# Design review: a minibinder for a Sulfurovum porin

The target is a porin family protein from Sulfurovum sp. bin170.

Target sequence: MERWFEMGATASYFSYKTEDREIENSSLFGGVTISSGFMREDIGVGFISEFGHLDLAINQESTEDRKVYGAYGMIGPTFRYSLNRVSTFHMDFMAGISDLNSIDVMGVARIGLNFKILKRGFFDINYGVNYLGLKDMGDGMSSSYNGTVGASFGYRF

Starting minibinder: SERRRRFTLFLARLNAEAVKRIPGKEDARDALRLLEGAFRGFSPDPEEAEEVAEEFRKVEREIMEEN

Folding the sequences together gives this model.
Amino acid sequence: MERWFEMGATASYFSYKTEDREIENSSLFGGVTISSGFMREDIGVGFISEFGHLDLAINQESTEDRKVYGAYGMIGPTFRYSLNRVSTFHMDFMAGISDLNSIDVMGVARIGLNFKILKRGFFDINYGVNYLGLKDMGDGMSSSYNGTVGASFGYRF
Amino acid sequence: SERRRRFTLFLARLNAEAVKRIPGKEDARDALRLLEGAFRGFSPDPEEAEEVAEEFRKVEREIMEEN
Repeated sequence: MERWFEMGATASYFSYKTEDREIENSSLFGGVTISSGFMREDIGVGFISEFGHLDLAINQESTEDRKVYGAYGMIGPTFRYSLNRVSTFHMDFMAGISDLNSIDVMGVARIGLNFKILKRGFFDINYGVNYLGLKDMGDGMSSSYNGTVGASFGYRF
Repeated sequence: SERRRRFTLFLARLNAEAVKRIPGKEDARDALRLLEGAFRGFSPDPEEAEEVAEEFRKVEREIMEEN
């Protein structure tokens, strides 16, 4: 049975869309990602943690544009399938919380390809969906689901 | 927010435990030091950053002493 422990820097981009087309709100979340688990043959299971900052840009026609940002942390299961000696497919499902006043809960479901680079490095590209529970302001703001694209790179221990 | 702070400490402790499974004491120590730096860099509160750092230093001492 083979084990993995990976730690890296990560960044994910999403477009925060509700019903508007006049708002440009390229938003980011990212920081550190940590993945650890066990592989048997080509199949692995483990957990993944991620924490960092969420940077949400909200453009409003009737008021000044605003940026909402704060710390976040998430954790959940991750599943791996080795495609070959350098490439691994993975699925991550994380839930957590944010320190944004308007967010109570957040989550991510994503798939990705992880590539071994150099002797002990990795590079990862991923696509997924995040969930932002925008509710902390008490105004009943609706939750949002947003498509994400992200990348990570770091070290395999 | 106290809930977020407690969740961050939970993440730190979980990953510190996972580091103990890294083969090789030097690699485990390097991982712990990177984790400490990462949590300090992303902690919004210096007091929280110190609590996190102390958890990682405890684990580092355990690993290096070879109990």

Every structure and binding outcome here is a prediction, with no affinity measurement behind it.

## 1. Leu11→Tyr

Leu11, in the binder's first helix, lies against the target's Gly73 and Ile75. With tyrosine, the modelled interaction is about as strong, so the starting design remains the current lead. The ring adds target contacts at Phe51 and Met74, with hydrogen bonds to Ser49 and the backbone of Glu50 and Met74. Lost contacts at the binder's Phe7 and Ala18 may offset these gains.

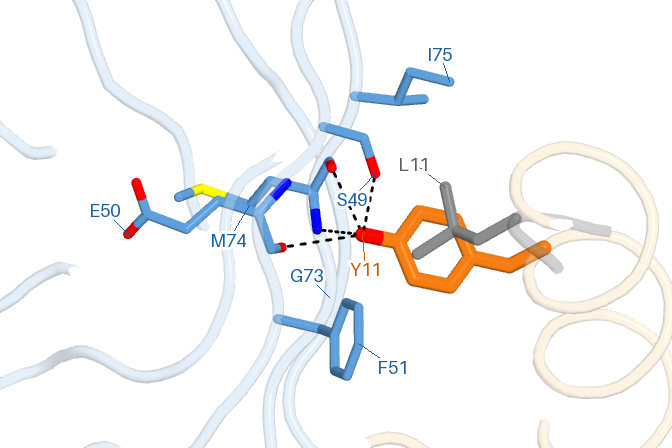
Leu11→Tyr near target Ser49, Phe51 and Ile75, with the old side chain gray, the new one orange and target residues blue. Dashes in these pictures mark polar contacts in a single prediction; some don't hold up in repeat predictions, and the text doesn't count them.

## 2. Leu34→Met and Phe39→Tyr

In the binder's second helix, Leu34 touches target Met7 and Phe39 touches target Phe51. The pair is expected to make little difference and is dropped. Both contacts survive, and Met34 also reaches target Phe157. These conservative edits probably offer much the same nonpolar surface.

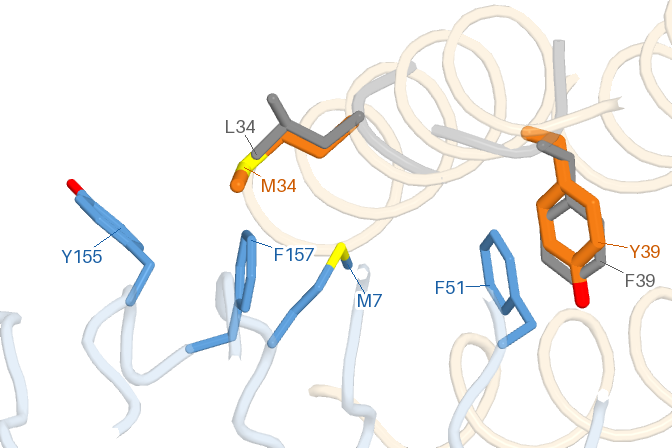
Leu34→Met and Phe39→Tyr with target Met7, Phe51 and Phe157.

## 3. Arg21→Ser

Binder Arg21, late in the first helix, rests on target Phe38 and sits close to target Arg3. The modelled interaction gets stronger, and this variant becomes the current lead. Serine gives up Phe38 and only grazes Arg3. Removing the repulsion between two positive charges likely outweighs the lost packing.

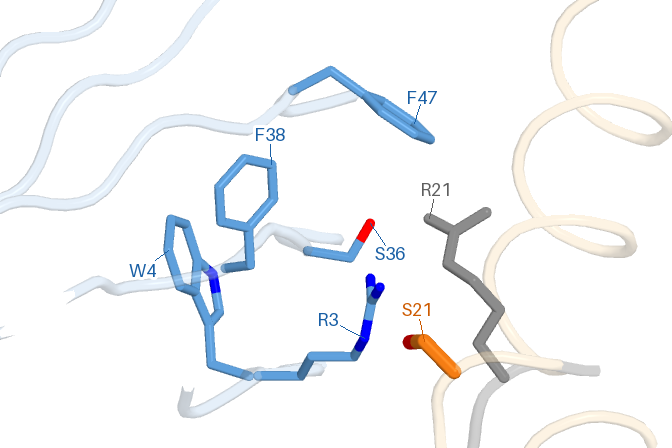
Arg21→Ser with target Arg3, Ser36 and Phe38.

## 4. Phe42→Leu

At the end of the second helix, binder Phe42 spreads over the target's Val32, Phe51, Gly52 and His53. The edit is expected to hurt and is not kept. Leucine retains only Phe51. A broad ring probably covers the flat surface at a glycine better than a smaller, branched side chain can.

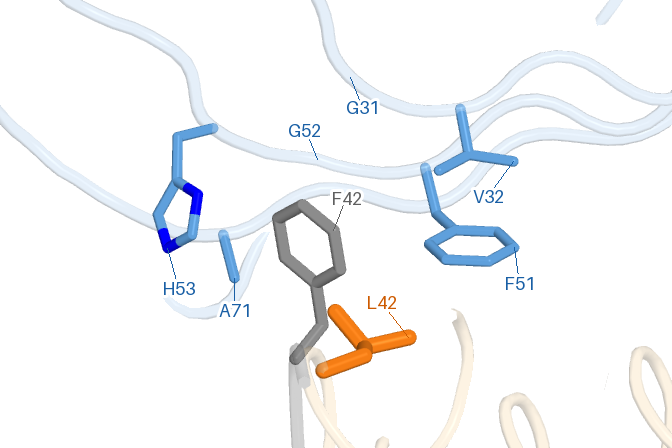
Phe42→Leu with target Val32, Phe51, Gly52 and His53.

## 5. Asp27→Ser and Ala31→Gly

Early in the second helix, binder Asp27 forms a salt bridge with target Arg120, while Ala31 meets target Phe157. The modelled interaction gets much weaker, and the current lead stands. The salt bridge disappears, and both new residues merely skim the target. Glycine also tends to destabilize helices, but this step cannot separate the two edits.

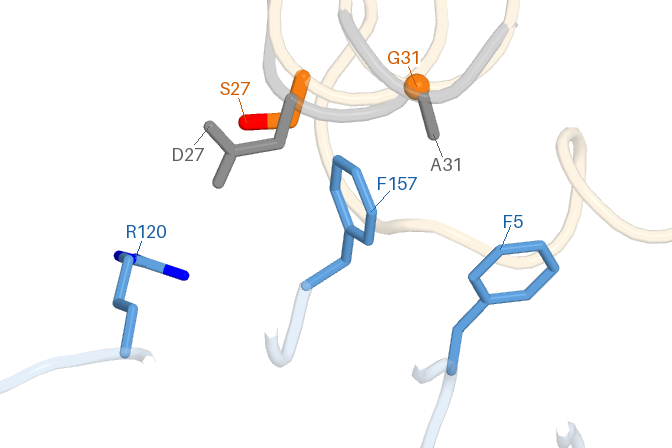
Asp27→Ser and Ala31→Gly with target Arg120 and Phe157.

## 6. Leu14→His and Val19→Ala

On the first helix, Leu14 contacts the target's Phe47 and Ile75, and Val19 contacts its Phe5. Together the edits are expected to help, and both join Ser21 in the current lead. His14 and Ala19 keep the same partners, so the contacts do not explain the gain. Alanine may fit more easily or favor the helix, though neither edit can be credited alone.

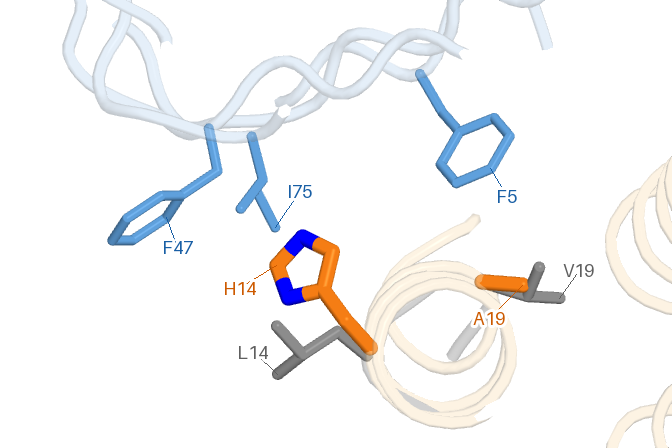
Leu14→His and Val19→Ala with target Phe5, Phe47 and Ile75.

## 7. Asp30→Gln and Leu34→Lys

In the second helix, Asp30 brushes target Phe157, and Leu34 now lies against both Met7 and Phe157 of the target. Predicted binding holds level, and neither edit is adopted. Gln30 stays peripheral, while Lys34 keeps both contacts and adds target Tyr155. Lysine's long carbon chain can plausibly stand in for leucine while its charge stays exposed.

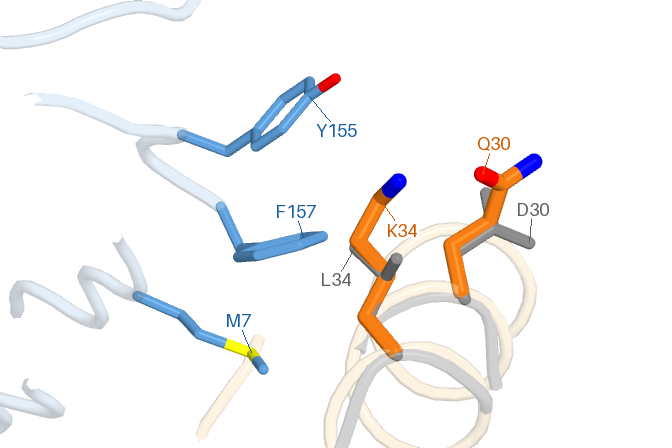
Asp30→Gln and Leu34→Lys with target Met7, Tyr155 and Phe157.

## 8. Ala19→Trp

Binder Ala19 sets its methyl group against target Phe5. Tryptophan is expected to hurt badly and is discarded. The variant cannot be placed reliably on the target, so its contacts are unknown. A site that accommodates alanine or valine may simply lack room for a double ring.

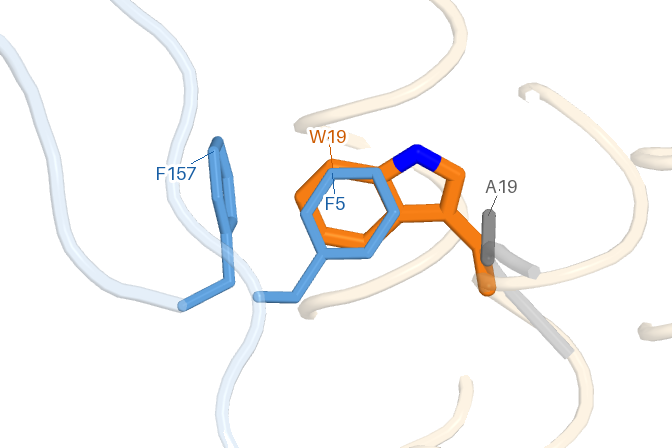
Ala19→Trp, laid onto the current lead's pose, with target Phe5 and Phe157.

## 9. Leu11→Tyr and Ala38→Leu

In the current lead, Leu11 touches the target's Phe51 and Ile75, and Ala38, on the second helix, touches its Val32. This combination makes the modelled interaction far weaker and is set aside. Tyr11 adds target Gly73 but none of its earlier hydrogen bonds, Leu38 stays on Val32, and binder Phe7 loses target Met74. Tyrosine was tolerated in step 1, so crowding from two enlargements is possible, but the cause is not isolated.

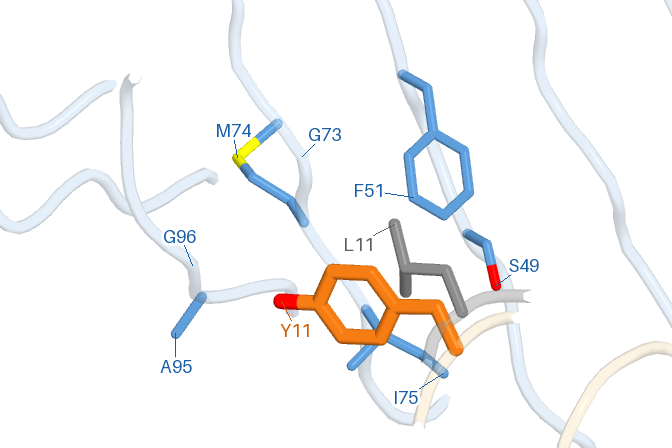
Leu11→Tyr with target Phe51, Gly73 and Ile75.

## 10. Asn15→Asp and Ala19→Val

Midway along the first helix, Asn15 lies against target Ile34 and hydrogen-bonds to target Ser49, while Ala19 touches target Phe5. The pair is expected to hurt, leaving the current lead in place. All these contacts persist, so they do not account for the decline. Burying aspartate's charge could be costly, and valine reverses part of step 6; either may contribute.

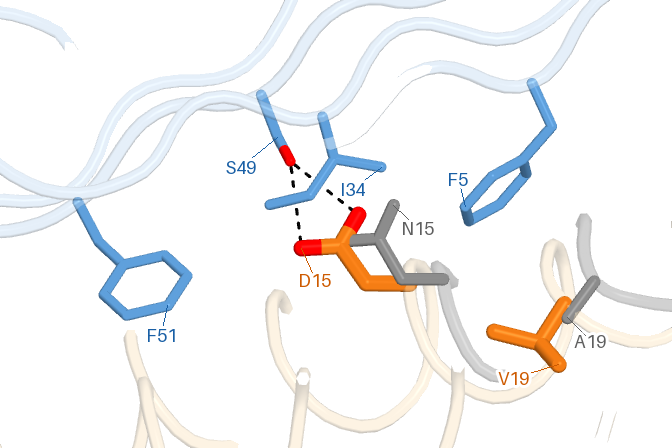
Asn15→Asp and Ala19→Val with target Phe5, Ile34 and Ser49.

## 11. Ile22→Lys

From the loop between the binder's helices, Ile22 contacts the target's Phe5 and Phe157. The modelled interaction weakens sharply, so isoleucine stays. Lysine still touches Phe157 and hydrogen-bonds to its backbone, but loses Phe5. That bond seems a poor trade for a branched hydrophobic group spanning both rings.

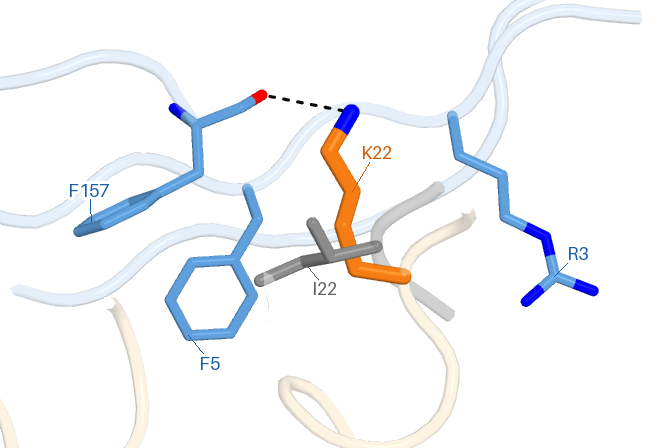
Ile22→Lys with target Arg3, Phe5 and Phe157.

## 12. Arg3→Asp

Near the start of the first helix, the binder's Arg3 touches target Ile97 and forms a salt bridge with target Asp104. Reversing the charge is expected to have almost no effect, and the edit is not retained. Asp3 makes no lasting target contact, while binder Arg4 picks up Ile97. The salt bridge appears dispensable, perhaps because water competes for charges at the interface's edge.

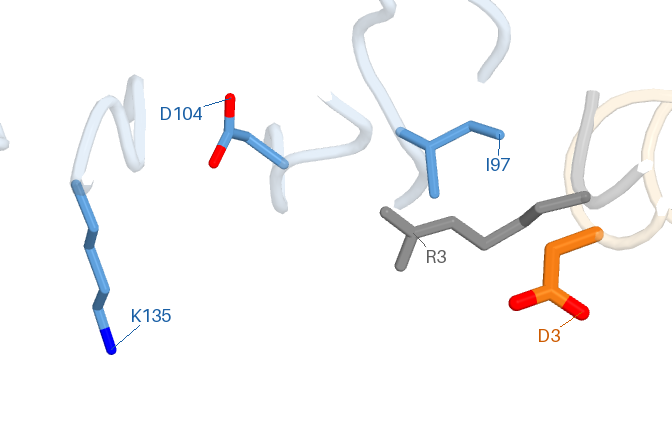
Arg3→Asp with target Ile97, Asp104 and Lys135.

## 13. Ala38→Arg

Binder Ala38 makes a small contact with target Val32. Arginine leaves the modelled interaction essentially unchanged, and the current lead keeps alanine. Val32 remains the only partner. The flexible chain may steer its charge toward water, which suggests that size alone at this position does not explain step 9.

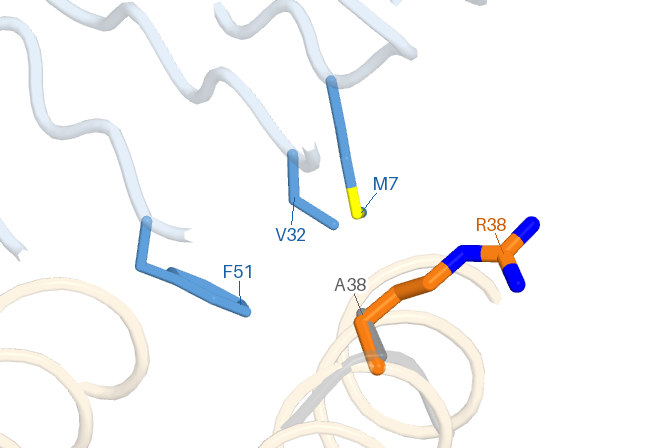
Ala38→Arg with target Met7, Val32 and Phe51.

## 14. Phe39→Trp

The ring of binder Phe39 meets that of target Phe51. Enlarging it is expected to hurt, so the edit is dropped. Tryptophan still reaches Phe51, but neighboring Ala38 loses target Val32, even as the first helix gains contacts. The wider ring may shift how the helices sit.

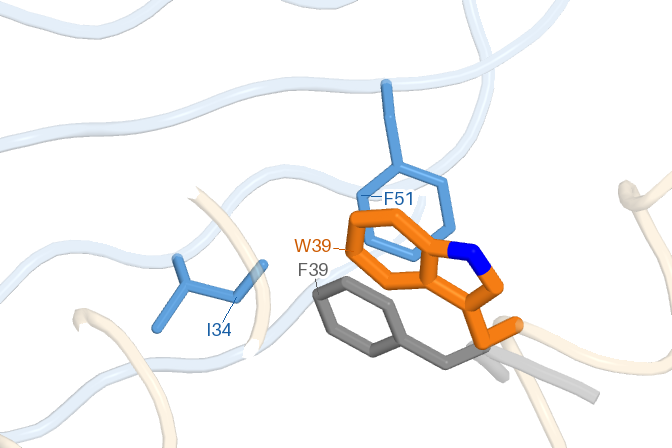
Phe39→Trp with target Ile34 and Phe51.

## 15. Ile22→Leu and Leu34→Phe

Binder Ile22 spans the target's Phe5 and Phe157, while Leu34 spans its Met7 and Phe157. The modelled interaction gets weaker, and both edits are left behind. Every one of those contacts remains, and Phe34 adds target Tyr155, so the contacts give no clear explanation. Altered branching or a rigid ring could fit less well around Phe157.

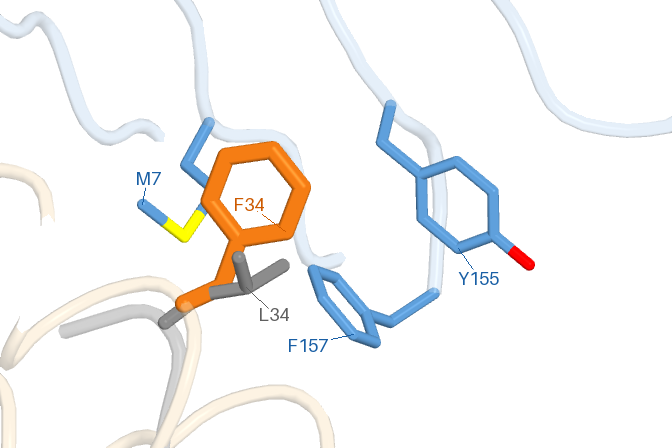
Leu34→Phe with target Met7, Tyr155 and Phe157.

## 16. Ser1→Tyr and Phe42→Glu

Ser1, at the binder's tip, is only lightly in touch with target Asp99. Phe42 covers the target's Phe51, Gly52 and Ala71 in the current lead. These edits are expected to hurt severely and are not carried forward. Tyr1 finds no stable partner, and binder Arg3 loses its contacts. Glu42 keeps Phe51 and hydrogen-bonds to target His53, but abandons Gly52 and Ala71. Given step 4, the missing ring is a likely contributor, although Tyr1 may share responsibility.

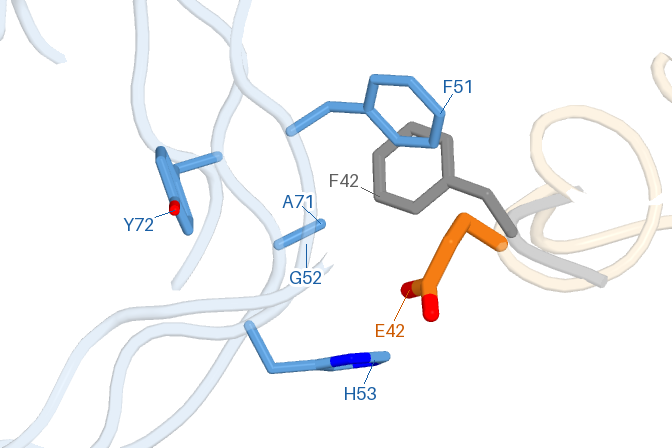
Phe42→Glu with target Phe51, Gly52, His53 and Ala71.

## 17. Phe39→Glu

Binder Phe39 has target Phe51 as its sole partner. With glutamate, the modelled interaction becomes far weaker, so phenylalanine stays. Glu39 still touches Phe51, but probably pays for holding a charge against a nonpolar surface. Since tyrosine was tolerated in a pair and tryptophan fared worse, a single aromatic ring seems to suit this site.

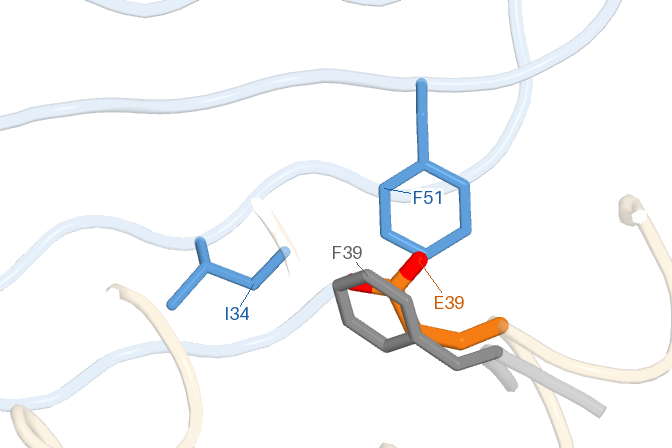
Phe39→Glu with target Ile34 and Phe51.

## 18. Asn15→Leu

Binder Asn15 combines contact with target Ile34 and a hydrogen bond to target Ser49. Leucine is expected to hurt greatly and is not adopted. It keeps Ile34 and gains target Phe47, but cannot bond to Ser49, and the binder's Phe10 and Ala18 lose the target's Ile75 and Phe5, respectively. The hydrogen bond may both satisfy a buried hydroxyl and position the helix.

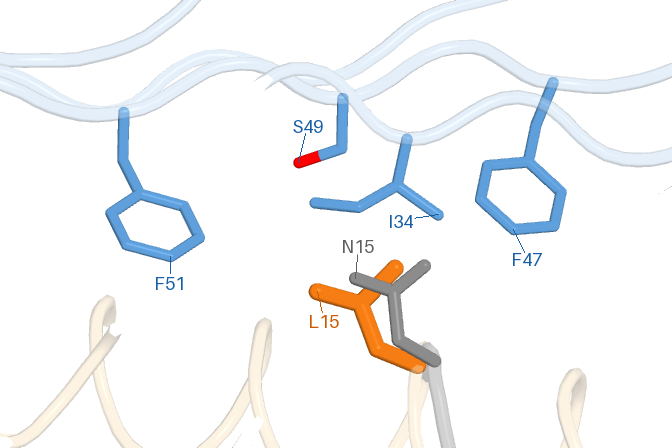
Asn15→Leu with target Ile34, Phe47 and Ser49.

## 19. Ser21→Asn and Asp27→Met

Binder Ser21 now rests against target Arg3, and Asp27 pairs with target Arg120. The modelled interaction is neither clearly stronger nor weaker, so the current lead is unchanged. Asn21 stays uncharged and hardly reaches Arg3. Met27 trades the salt bridge for packing against target Arg120 and Phe157, which may compensate in a way serine could not in step 5.

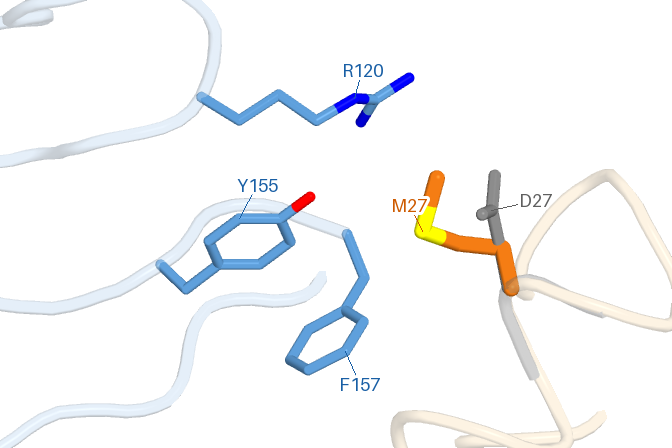
Asp27→Met with target Arg120, Tyr155 and Phe157.

## The resulting design

The best design is the one from step 6, carrying Leu14→His, Val19→Ala and Arg21→Ser. Its modelled interaction is much stronger than the starting design's, and its interface is predicted with confidence.

Final sequence: SERRRRFTLFLARHNAEAAKSIPGKEDARDALRLLEGAFRGFSPDPEEAEEVAEEFRKVEREIMEEN

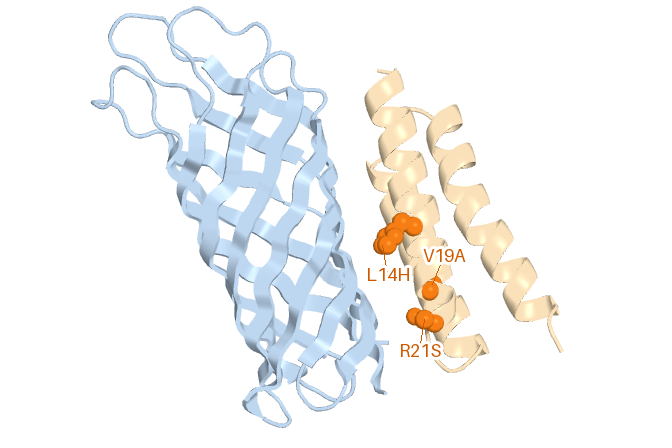
The final complex, with the target pale blue, the binder pale orange and the side chains that differ from the start as orange spheres.

## What this target wants from a binder

The predictions favor two helices covering the target's largely nonpolar strands with closely fitted side chains. The best-supported binder positions are Phe39 and Phe42, with single aromatic rings around target Phe51; Ile22, with a hydrophobic group between target Phe5 and Phe157; and Asn15, with a neutral hydrogen-bonding partner for target Ser49. Binder Phe7, Phe10, Leu11 and His14 cover the patch around target Ile75, and Leu35 covers target Met7 and Ile34, though these roles rest mainly on modelled contacts.

The predictions also favor a small residue at binder position 19 and an uncharged one at 21, beside target Arg3. Positions 3, 34 and 38 tolerate some charged replacements, and the salt bridges from 3 and 27 appear replaceable. Avoid tryptophan at 19 or 39, lysine at 22, glutamate at 39, leucine at 15 and loss of the ring at 42. Be wary of trimming 27 and 31 together or enlarging 11 and 38 together. Added contacts alone are a poor guide: the predicted gains here come from removing a like charge and from a pair of edits that keep the same partners.